# Reading a minibinder's interface with a DUF2442 protein

The target is a DUF2442 domain-containing protein from Bacteroidota, possibly just one domain of it: MGIVSNRRKDQELKVVFNDDSLILELDGKETAIPLLWYQSLLQASAEEKANWILSDDGNKLIWKNLNIEILI

The starting design is an 89-residue minibinder: SIVAEVVAYVNLLKSSFYKTLEYIKRKNGFDVKEARKKVTKKIDEYALKAKEMAKKVRSAKELQALLNLIAQKLVKIFQKEIVLLLYNA

The two are predicted to dock like this:
Amino acid sequence: MGIVSNRRKDQELKVVFNDDSLILELDGKETAIPLLWYQSLLQASAEEKANWILSDDGNKLIWKNLNIEILI
Amino acid sequence: SIVAEVVAYVNLLKSSFYKTLEYIKRKNGFDVKEARKKVTKKIDEYALKAKEMAKKVRSAKELQALLNLIAQKLVKIFQKEIVLLLYNA
Repeated sequence: MGIVSNRRKDQELKVVFNDDSLILELDGKETAIPLLWYQSLLQASAEEKANWILSDDGNKLIWKNLNIEILI
Repeated sequence: SIVAEVVAYVNLLKSSFYKTLEYIKRKNGFDVKEARKKVTKKIDEYALKAKEMAKKVRSAKELQALLNLIAQKLVKIFQKEIVLLLYNA
């Protein structure tokens, strides 16, 4: 045990998809990640796009079924 | 040509990186000039390697593999710089 998160997941992290981008709000900052960088994510259903988790250290979004990690 | 297609793909990714930086500047008020310079330098350095690799491609399958590799490399470079810009003051 003993996982120490760098970020409070449920209070300062929001992930939203539009047609061509992942919009990430984290720690009061907002960025847009184009889906063209991650073709399997671009092609994924809305359900699978929403199927992400934070890494234990809170520094990555992980889509296990797509083998995608996005550094945040 | 294969080389031209690879160059076009690198430029597509480069353009998308600049679009993300402009989004960050506009939404958060950051000065993105130094991050842009660092990203541009690393992308241009890698682009020379990508061109040389493109000259060796002999099939559509090899071309697709090269394009995937290019995306993996350049996106990782950019992701590191964005995290530094936003969260490593």

The site combines a strand with a neighboring aromatic patch. The binder's first helix lies along the target strand from Lys29 to Ala32, hydrogen bonding to its backbone, and reaches target Trp37 in a nearby helix. The binder's third helix also meets Trp37, along with target Tyr38, Leu71 and Ile72.

Every structure and binding outcome here is computed, and none is measured. Each mutant in this ranked series is built from and compared with the best design so far, called the reference, which is initially the starting design. Substitutions always refer to the binder.

## 1. T20K and V83A

For predicted binding to the target, T20K with V83A is strongly detrimental. In the reference, binder Thr20 on the first helix hydrogen bonds to the backbone of target Ala32 and touches Trp37, while binder Val83 on the third helix rests against target Leu71 and Ile72.

The mutant cannot be placed reliably on the target. A long, charged lysine may fit poorly so near the strand, and alanine offers less hydrophobic surface, but their effects cannot be separated.

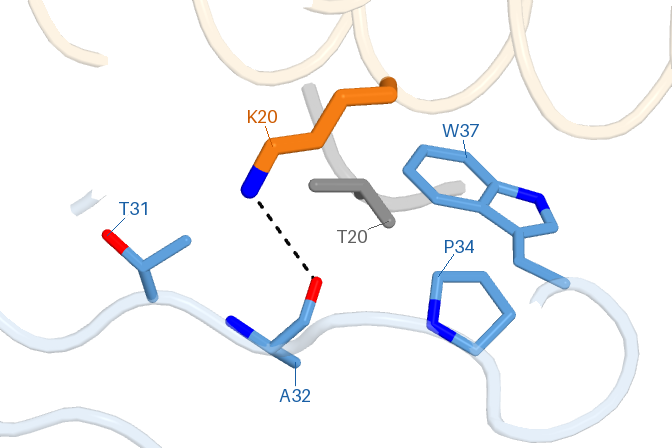
T20K is shown with the old side chain in gray, the new one in orange, and target Thr31, Ala32, Pro34 and Trp37 in blue. Only one of the repeated predictions is pictured each time, with dashes for its possible hydrogen bonds; the text follows the consensus of the predictions, so the two can differ.

## 2. V83L and Y87A

The predicted affinity of the V83L and Y87A mutant is much higher than that of the reference. Binder Leu83 keeps valine's partners, target Leu71 and Ile72. One turn along, Ala87 gives up tyrosine's contacts with target Leu26 and Lys29, including a hydrogen bond to the Leu26 backbone. On the first helix, binder Ser16 now touches target Pro34 and Leu36, and binder Tyr23 reaches target Ile23.

Leucine may fill the hydrophobic patch better, or removing tyrosine may let the binder settle closer. Both substitutions carry forward in the new reference.

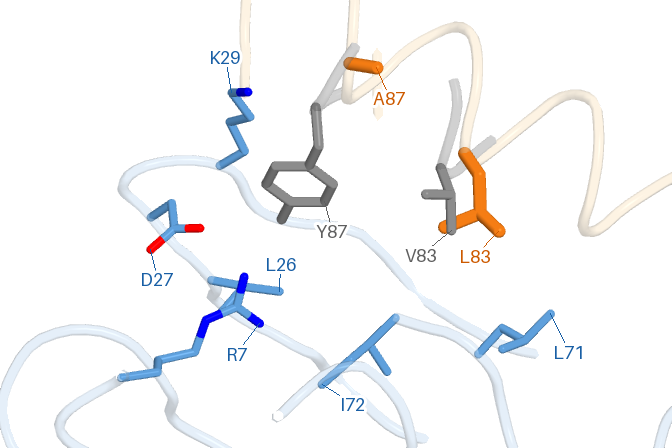
V83L and Y87A appear with target residues including Leu26, Lys29, Leu71 and Ile72.

## 3. L83A

Checked computationally, L83A looks like a downgrade. Binder Leu83 spans target Leu71 and Ile72, whereas alanine reaches only Leu71, and binder Ser16 also loses touch with target Leu36. This nonpolar patch seems to reward a side chain long enough to cover it, and leucine stays.

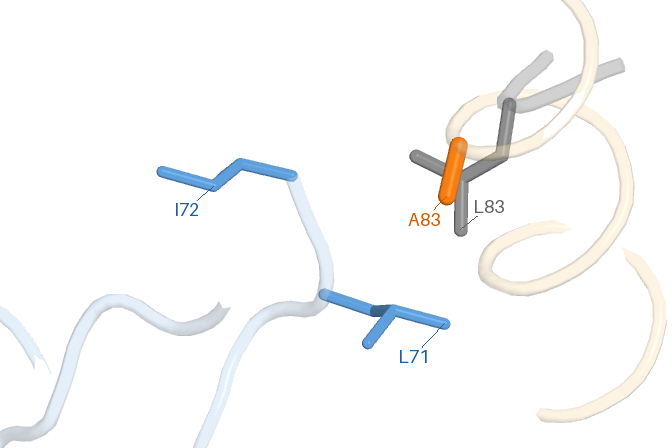
L83A is shown beside target Leu71 and Ile72.

## 4. F78H

Once F78H is made, the binder is expected to grip the target far more loosely than the reference does. Binder Phe78, on the third helix, lies against target Trp37, and the more polar histidine ring does too. Elsewhere, binder Asn28 loses contact with target Lys29, and binder Gln79 with Trp37. Histidine may be a poor partner for the tryptophan in this geometry, though the contacts do not establish the cause.

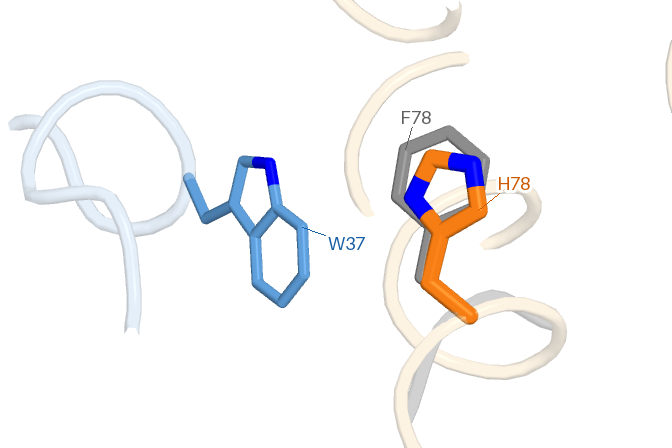
F78H is shown next to target Trp37.

## 5. I24A and K27L

Here I24A with K27L sharply lowers predicted binding. Both positions lie on the first helix, where Ile24 meets target Thr31 and Lys27 lies against target Glu30. The mutant has no dependable bound arrangement. It plausibly suffers from less packing along the strand, from losing a positive charge beside a glutamate, or from both.

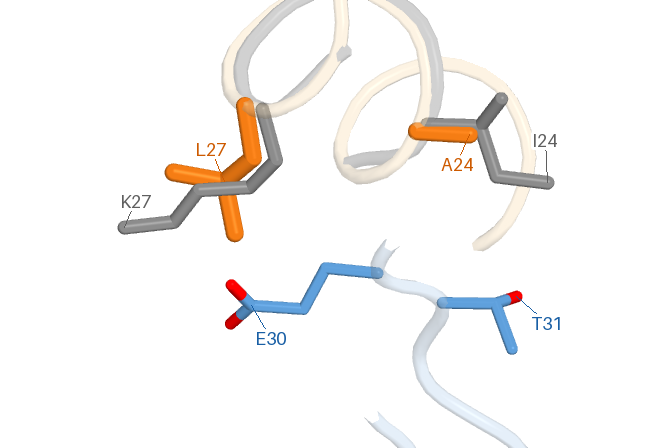
I24A and K27L are overlaid on the earlier design's pose, with target Glu30 and Thr31.

## 6. S16Q and F30L

For modelled binding, the combination of S16Q and F30L is very harmful. Binder Ser16 hydrogen bonds to target Trp37 and nestles against Pro34 and Leu36. Glutamine still touches Pro34 and Trp37, but loses the hydrogen bond and the Leu36 contact, perhaps because it is too long.

In the loop after the first helix, binder Leu30 fails to maintain phenylalanine's contact with target Lys29. Either substitution could account for the drop.

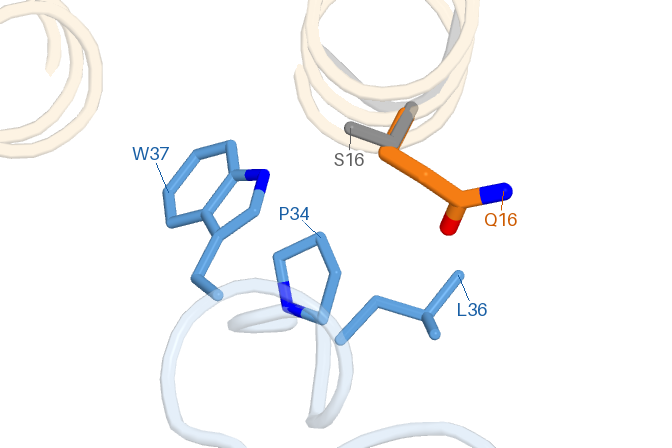
S16Q is drawn with target Pro34, Leu36 and Trp37.

## 7. F78S

The F78S mutant's computed affinity is about the same as that of the reference, which keeps Phe78. Serine still touches target Trp37, so an aromatic ring appears unnecessary here.

The contacts of binder Asn28 with target Lys29 and binder Gln79 with Trp37 disappear, just as they do with histidine. Those losses alone therefore cannot explain why F78H fares so badly.

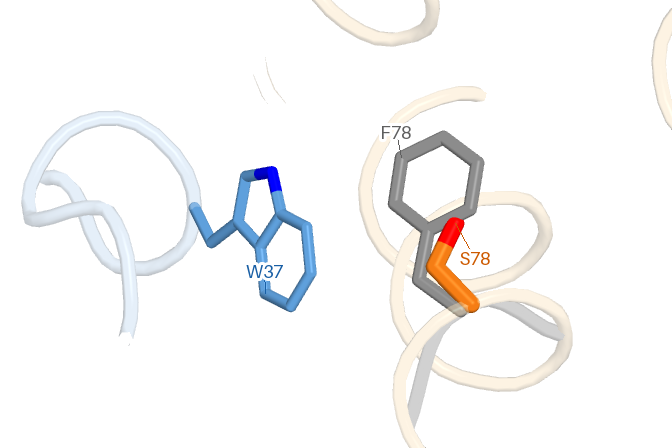
F78S appears alongside target Trp37.

## 8. I24Y and L86P

In the prediction, I24Y with L86P looks like a major downgrade. Binder Ile24 sits against target Thr31, while the bulkier tyrosine only grazes Lys29, Glu30 and Thr31. Binder Leu86 contacts target Lys29 and Thr31 and hydrogen bonds to Lys29 through its own backbone, but proline makes no lasting contact.

Binder Ser16, Tyr23 and Gln79 also lose some packing, although Thr20 regains target Trp37. Proline may distort the end of the third helix, but its share of the damage is unknown.

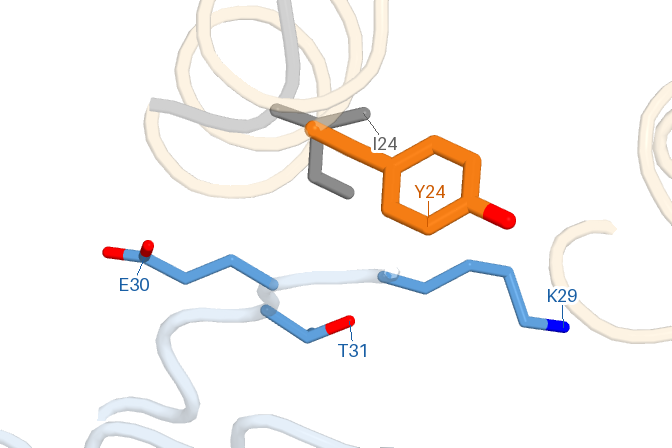
I24Y is shown with target Lys29, Glu30 and Thr31.

## 9. N28Y

With N28Y in place, the binder is predicted to hold the target much more weakly than the reference does. Binder Asn28, at the end of the first helix, hydrogen bonds to the backbone of target Glu30 and touches Lys29. The mutant yields no trustworthy placement. A compact amide suits an exposed strand backbone, and a large tyrosine ring probably cannot reproduce that close approach.

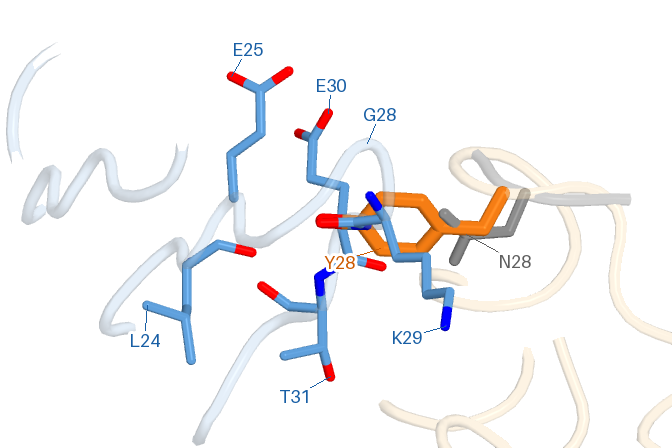
N28Y is laid onto the earlier design's pose, among target residues including Gly28, Lys29, Glu30 and Thr31.

## 10. Y23K and L86W

Together, Y23K and L86W greatly reduce computed binding. Binder Tyr23 spreads across target Ile23, Glu30, Thr31 and Ala32 and hydrogen bonds to Glu30, while binder Leu86 meets the same strand at Lys29 and Thr31.

The mutant's position is too uncertain to read contacts from. Lysine could complement the glutamate's charge but lacks tyrosine's broad face, and tryptophan may crowd the strand. Neither explanation is tested alone.

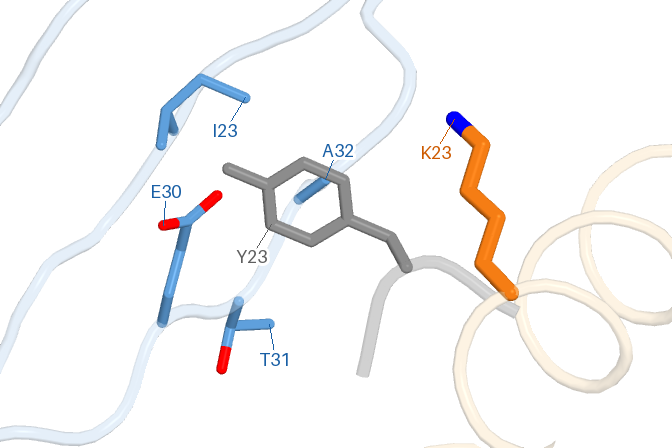
Y23K is drawn with target Ile23, Glu30, Thr31 and Ala32.

## 11. T20M

T20M is predicted to be highly detrimental to binding. Binder Thr20's hydrogen bond to the backbone of target Ala32 disappears, and methionine instead contacts target Ile3 and Trp37 in a shifted pose.

Binder Tyr9 gains hydrogen bonds to target Gln39 and the Leu36 backbone, and binder Leu13 settles against Trp37. Meanwhile, binder Ser16 leaves target Pro34 and Leu36, and binder Tyr23 leaves target Ile23. The new contacts evidently do not compensate, suggesting that the small, polar threonine helps align the helix with the strand.

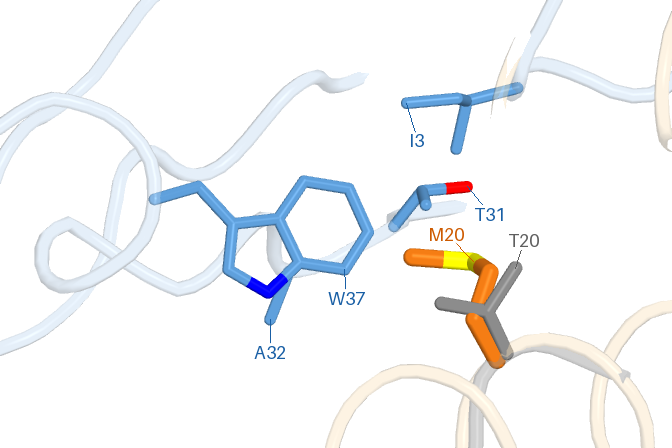
T20M is shown with the old binder laid onto the new pose, beside target Ile3, Thr31, Ala32 and Trp37.

## 12. F30Y

The modelled affinity of the F30Y mutant roughly matches that of the reference. Either ring at this binder loop position lies against target Lys29, and the added hydroxyl finds no hydrogen bond to the target. An aromatic face along the lysine's hydrocarbon chain may be all that matters here. The reference keeps Phe30.

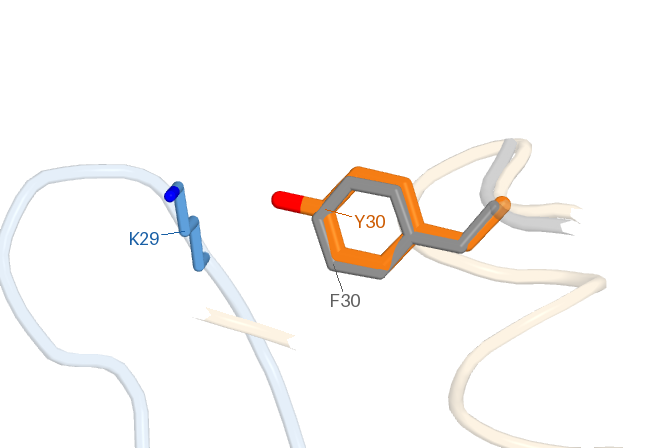
F30Y appears next to target Lys29.

## 13. K27A and A89E

By computation, K27A with A89E looks like a large step down. In the reference, binder Lys27 contacts target Glu30, and the binder's terminal Ala89 just brushes target Lys29. No convincing complex emerges for the mutant.

Both substitutions make the binder more negative, which may be unfavorable near Glu30. As in mutant 5, Lys27 is removed alongside another change, so its importance is suggested but unproven.

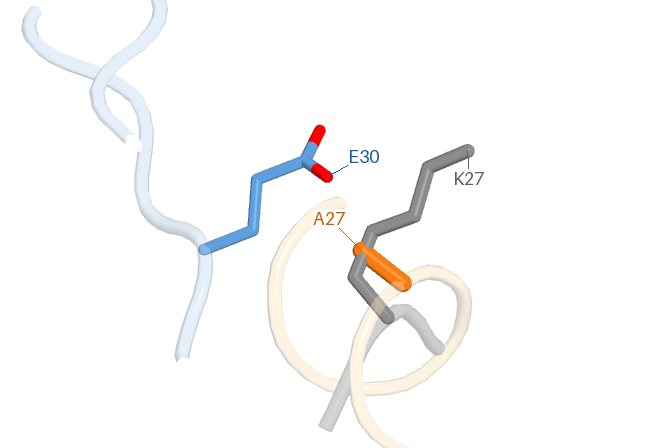
K27A is shown beside target Glu30.

## 14. A89N

Once A89N is made, the binder is expected to grip the target more tightly than the reference does. Like alanine, the terminal asparagine only skims target Lys29, and binder Asn28 loses its contact with that lysine. A polar residue may suit a chain end, but the contacts do not explain the gain. A89N joins V83L and Y87A in the new reference.

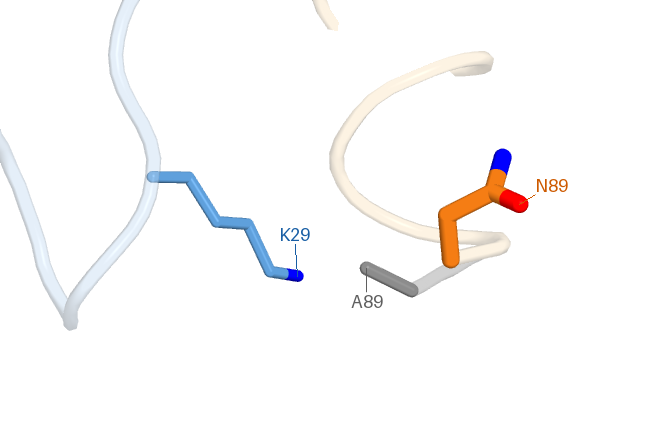
A89N is drawn with target Lys29.

## 15. L13I

Here L13I lowers predicted binding. Both side chains make only glancing contact with target Leu36 and Trp37 from the binder's first helix, so the interface offers no clear reason. Isoleucine branches closer to the backbone and generally favors helices less than leucine does, which might contribute. Leu13 stays.

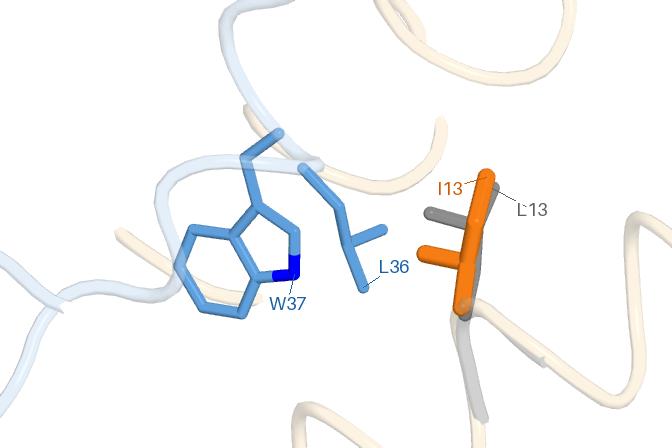
L13I appears with target Leu36 and Trp37.

## 16. F78M and A87R

For computed binding, F78M with A87R is neutral. Binder Met78 preserves the contact with target Trp37, as a flexible nonpolar chain reasonably might. Binder Arg87 lightly touches target Lys29 and Ile72, where alanine has no consistent partner. Both substitutions seem tolerated, although opposing effects could cancel, and neither is carried forward.

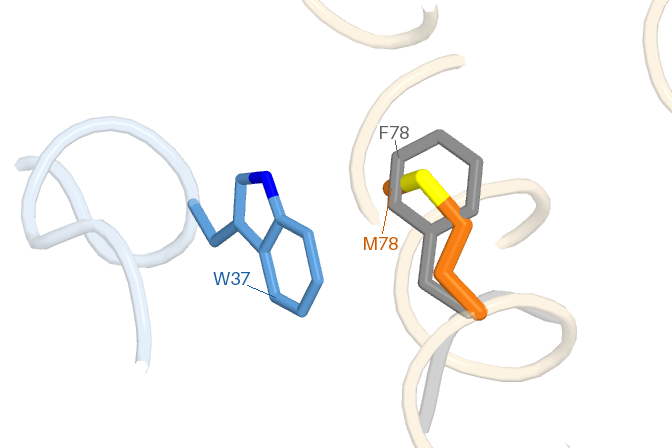
F78M is shown alongside target Trp37.

## 17. L83R and L86I

The L83R and L86I mutant has a far lower predicted affinity than the reference. Binder Arg83 still meets target Leu71 and Ile72, and adds hydrogen bonds to target Asn59 and the Ile72 backbone. Binder Ile86 keeps its backbone hydrogen bond to target Lys29, but leans on that lysine instead of Thr31.

On the first helix, Ser16 trades packing against target Pro34 and Leu36 for Trp37, and Thr20 loses its bond to the target's Ala32 backbone. One or both substitutions may unseat that helix, costing more than the added hydrogen bonds return.

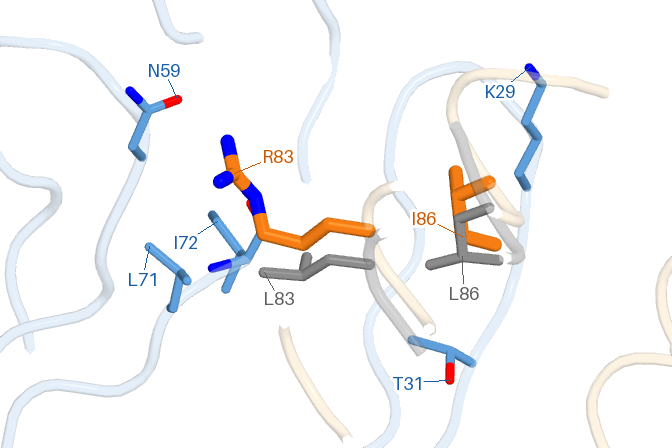
L83R and L86I are drawn with target Lys29, Thr31, Asn59, Leu71 and Ile72.

## 18. F78L

With F78L, the binder is predicted to hold the target about as tightly as the reference does. Leucine takes over phenylalanine's contact with target Trp37, again suggesting that this position does not depend on ring stacking. The reference is unchanged.

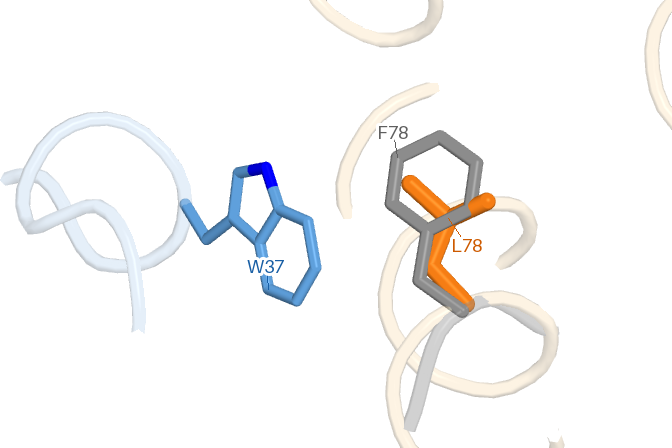
F78L appears beside target Trp37.

## 19. L13H and F78R

Here L13H with F78R steeply lowers modelled binding. Binder His13 engages target Leu36 and Trp37 more fully than leucine does, and binder Arg78 still touches Trp37, but binder Ser16 loses target Leu36. Placing histidine or a charged arginine against this largely nonpolar patch may cost favorable interactions with water, though neither substitution can be singled out.

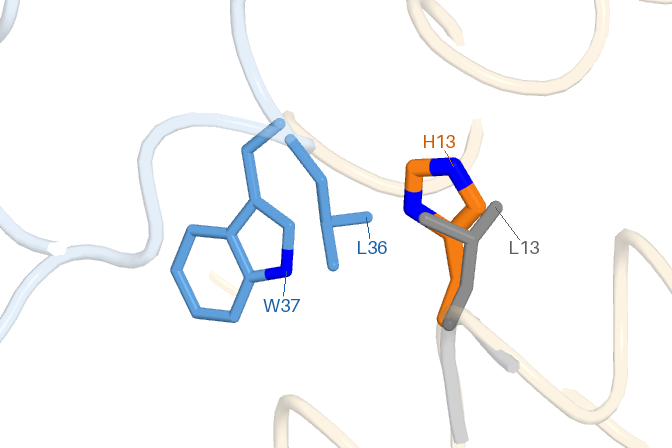
L13H is shown with target Leu36 and Trp37.

## The resulting design

The best design overall is mutant 14, which carries V83L, Y87A and A89N: SIVAEVVAYVNLLKSSFYKTLEYIKRKNGFDVKEARKKVTKKIDEYALKAKEMAKKVRSAKELQALLNLIAQKLVKIFQKEILLLLANN

It ranks far above the starting design in predicted binding, and its interface is modelled with confidence.

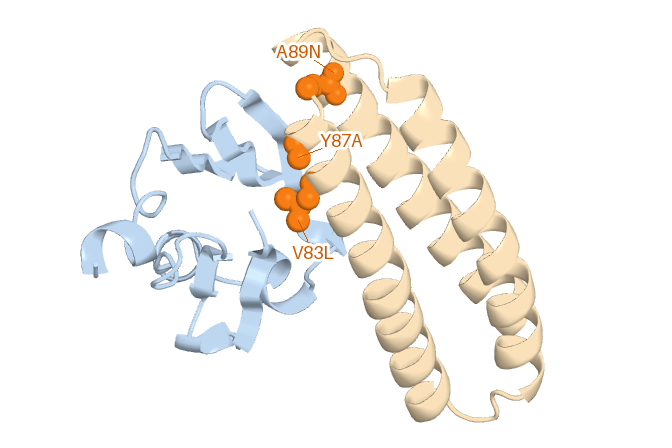
The final complex shows the target in pale blue and the binder in pale orange, with the side chains from V83L, Y87A and A89N as orange spheres.

## What this target wants from a binder

The predictions favor a first helix fitted closely to the target by compact polar side chains. Binder Thr20 and Asn28 hydrogen bond to the backbone of target Ala32 and Glu30, respectively, and a bulkier replacement at either is enough to damage predicted binding badly. Binder Ser16 adds a hydrogen bond to target Trp37. Along the strand, the favored binder has an aromatic Tyr23, a hydrophobic Ile24, a positive Lys27 and a leucine at 86, although these, like Ser16, are only varied in pairs. Either phenylalanine or tyrosine serves at binder position 30, against target Lys29.

On the third helix, the predictions favor leucine at 83 to cover target Leu71 and Ile72, together with alanine at 87. Binder Phe17, Val75, Phe78, Gln79 and Ile82 form a mostly nonpolar surround for target Trp37, with Gln79 also bonding to the target's Leu71 backbone. Position 78 is fairly permissive, accepting leucine, serine and, in a paired mutant, methionine. At the binder's margins, leucine is preferred to isoleucine at 13, and asparagine to alanine at 89.

The predictions argue against histidine at 78, alanine at 83 and bulk at 20 or 28, and more tentatively against arginine at 78 or 83 and proline at 86. They also disfavor designs that gain contacts elsewhere while giving up the first helix's hydrogen bonding to the target strand.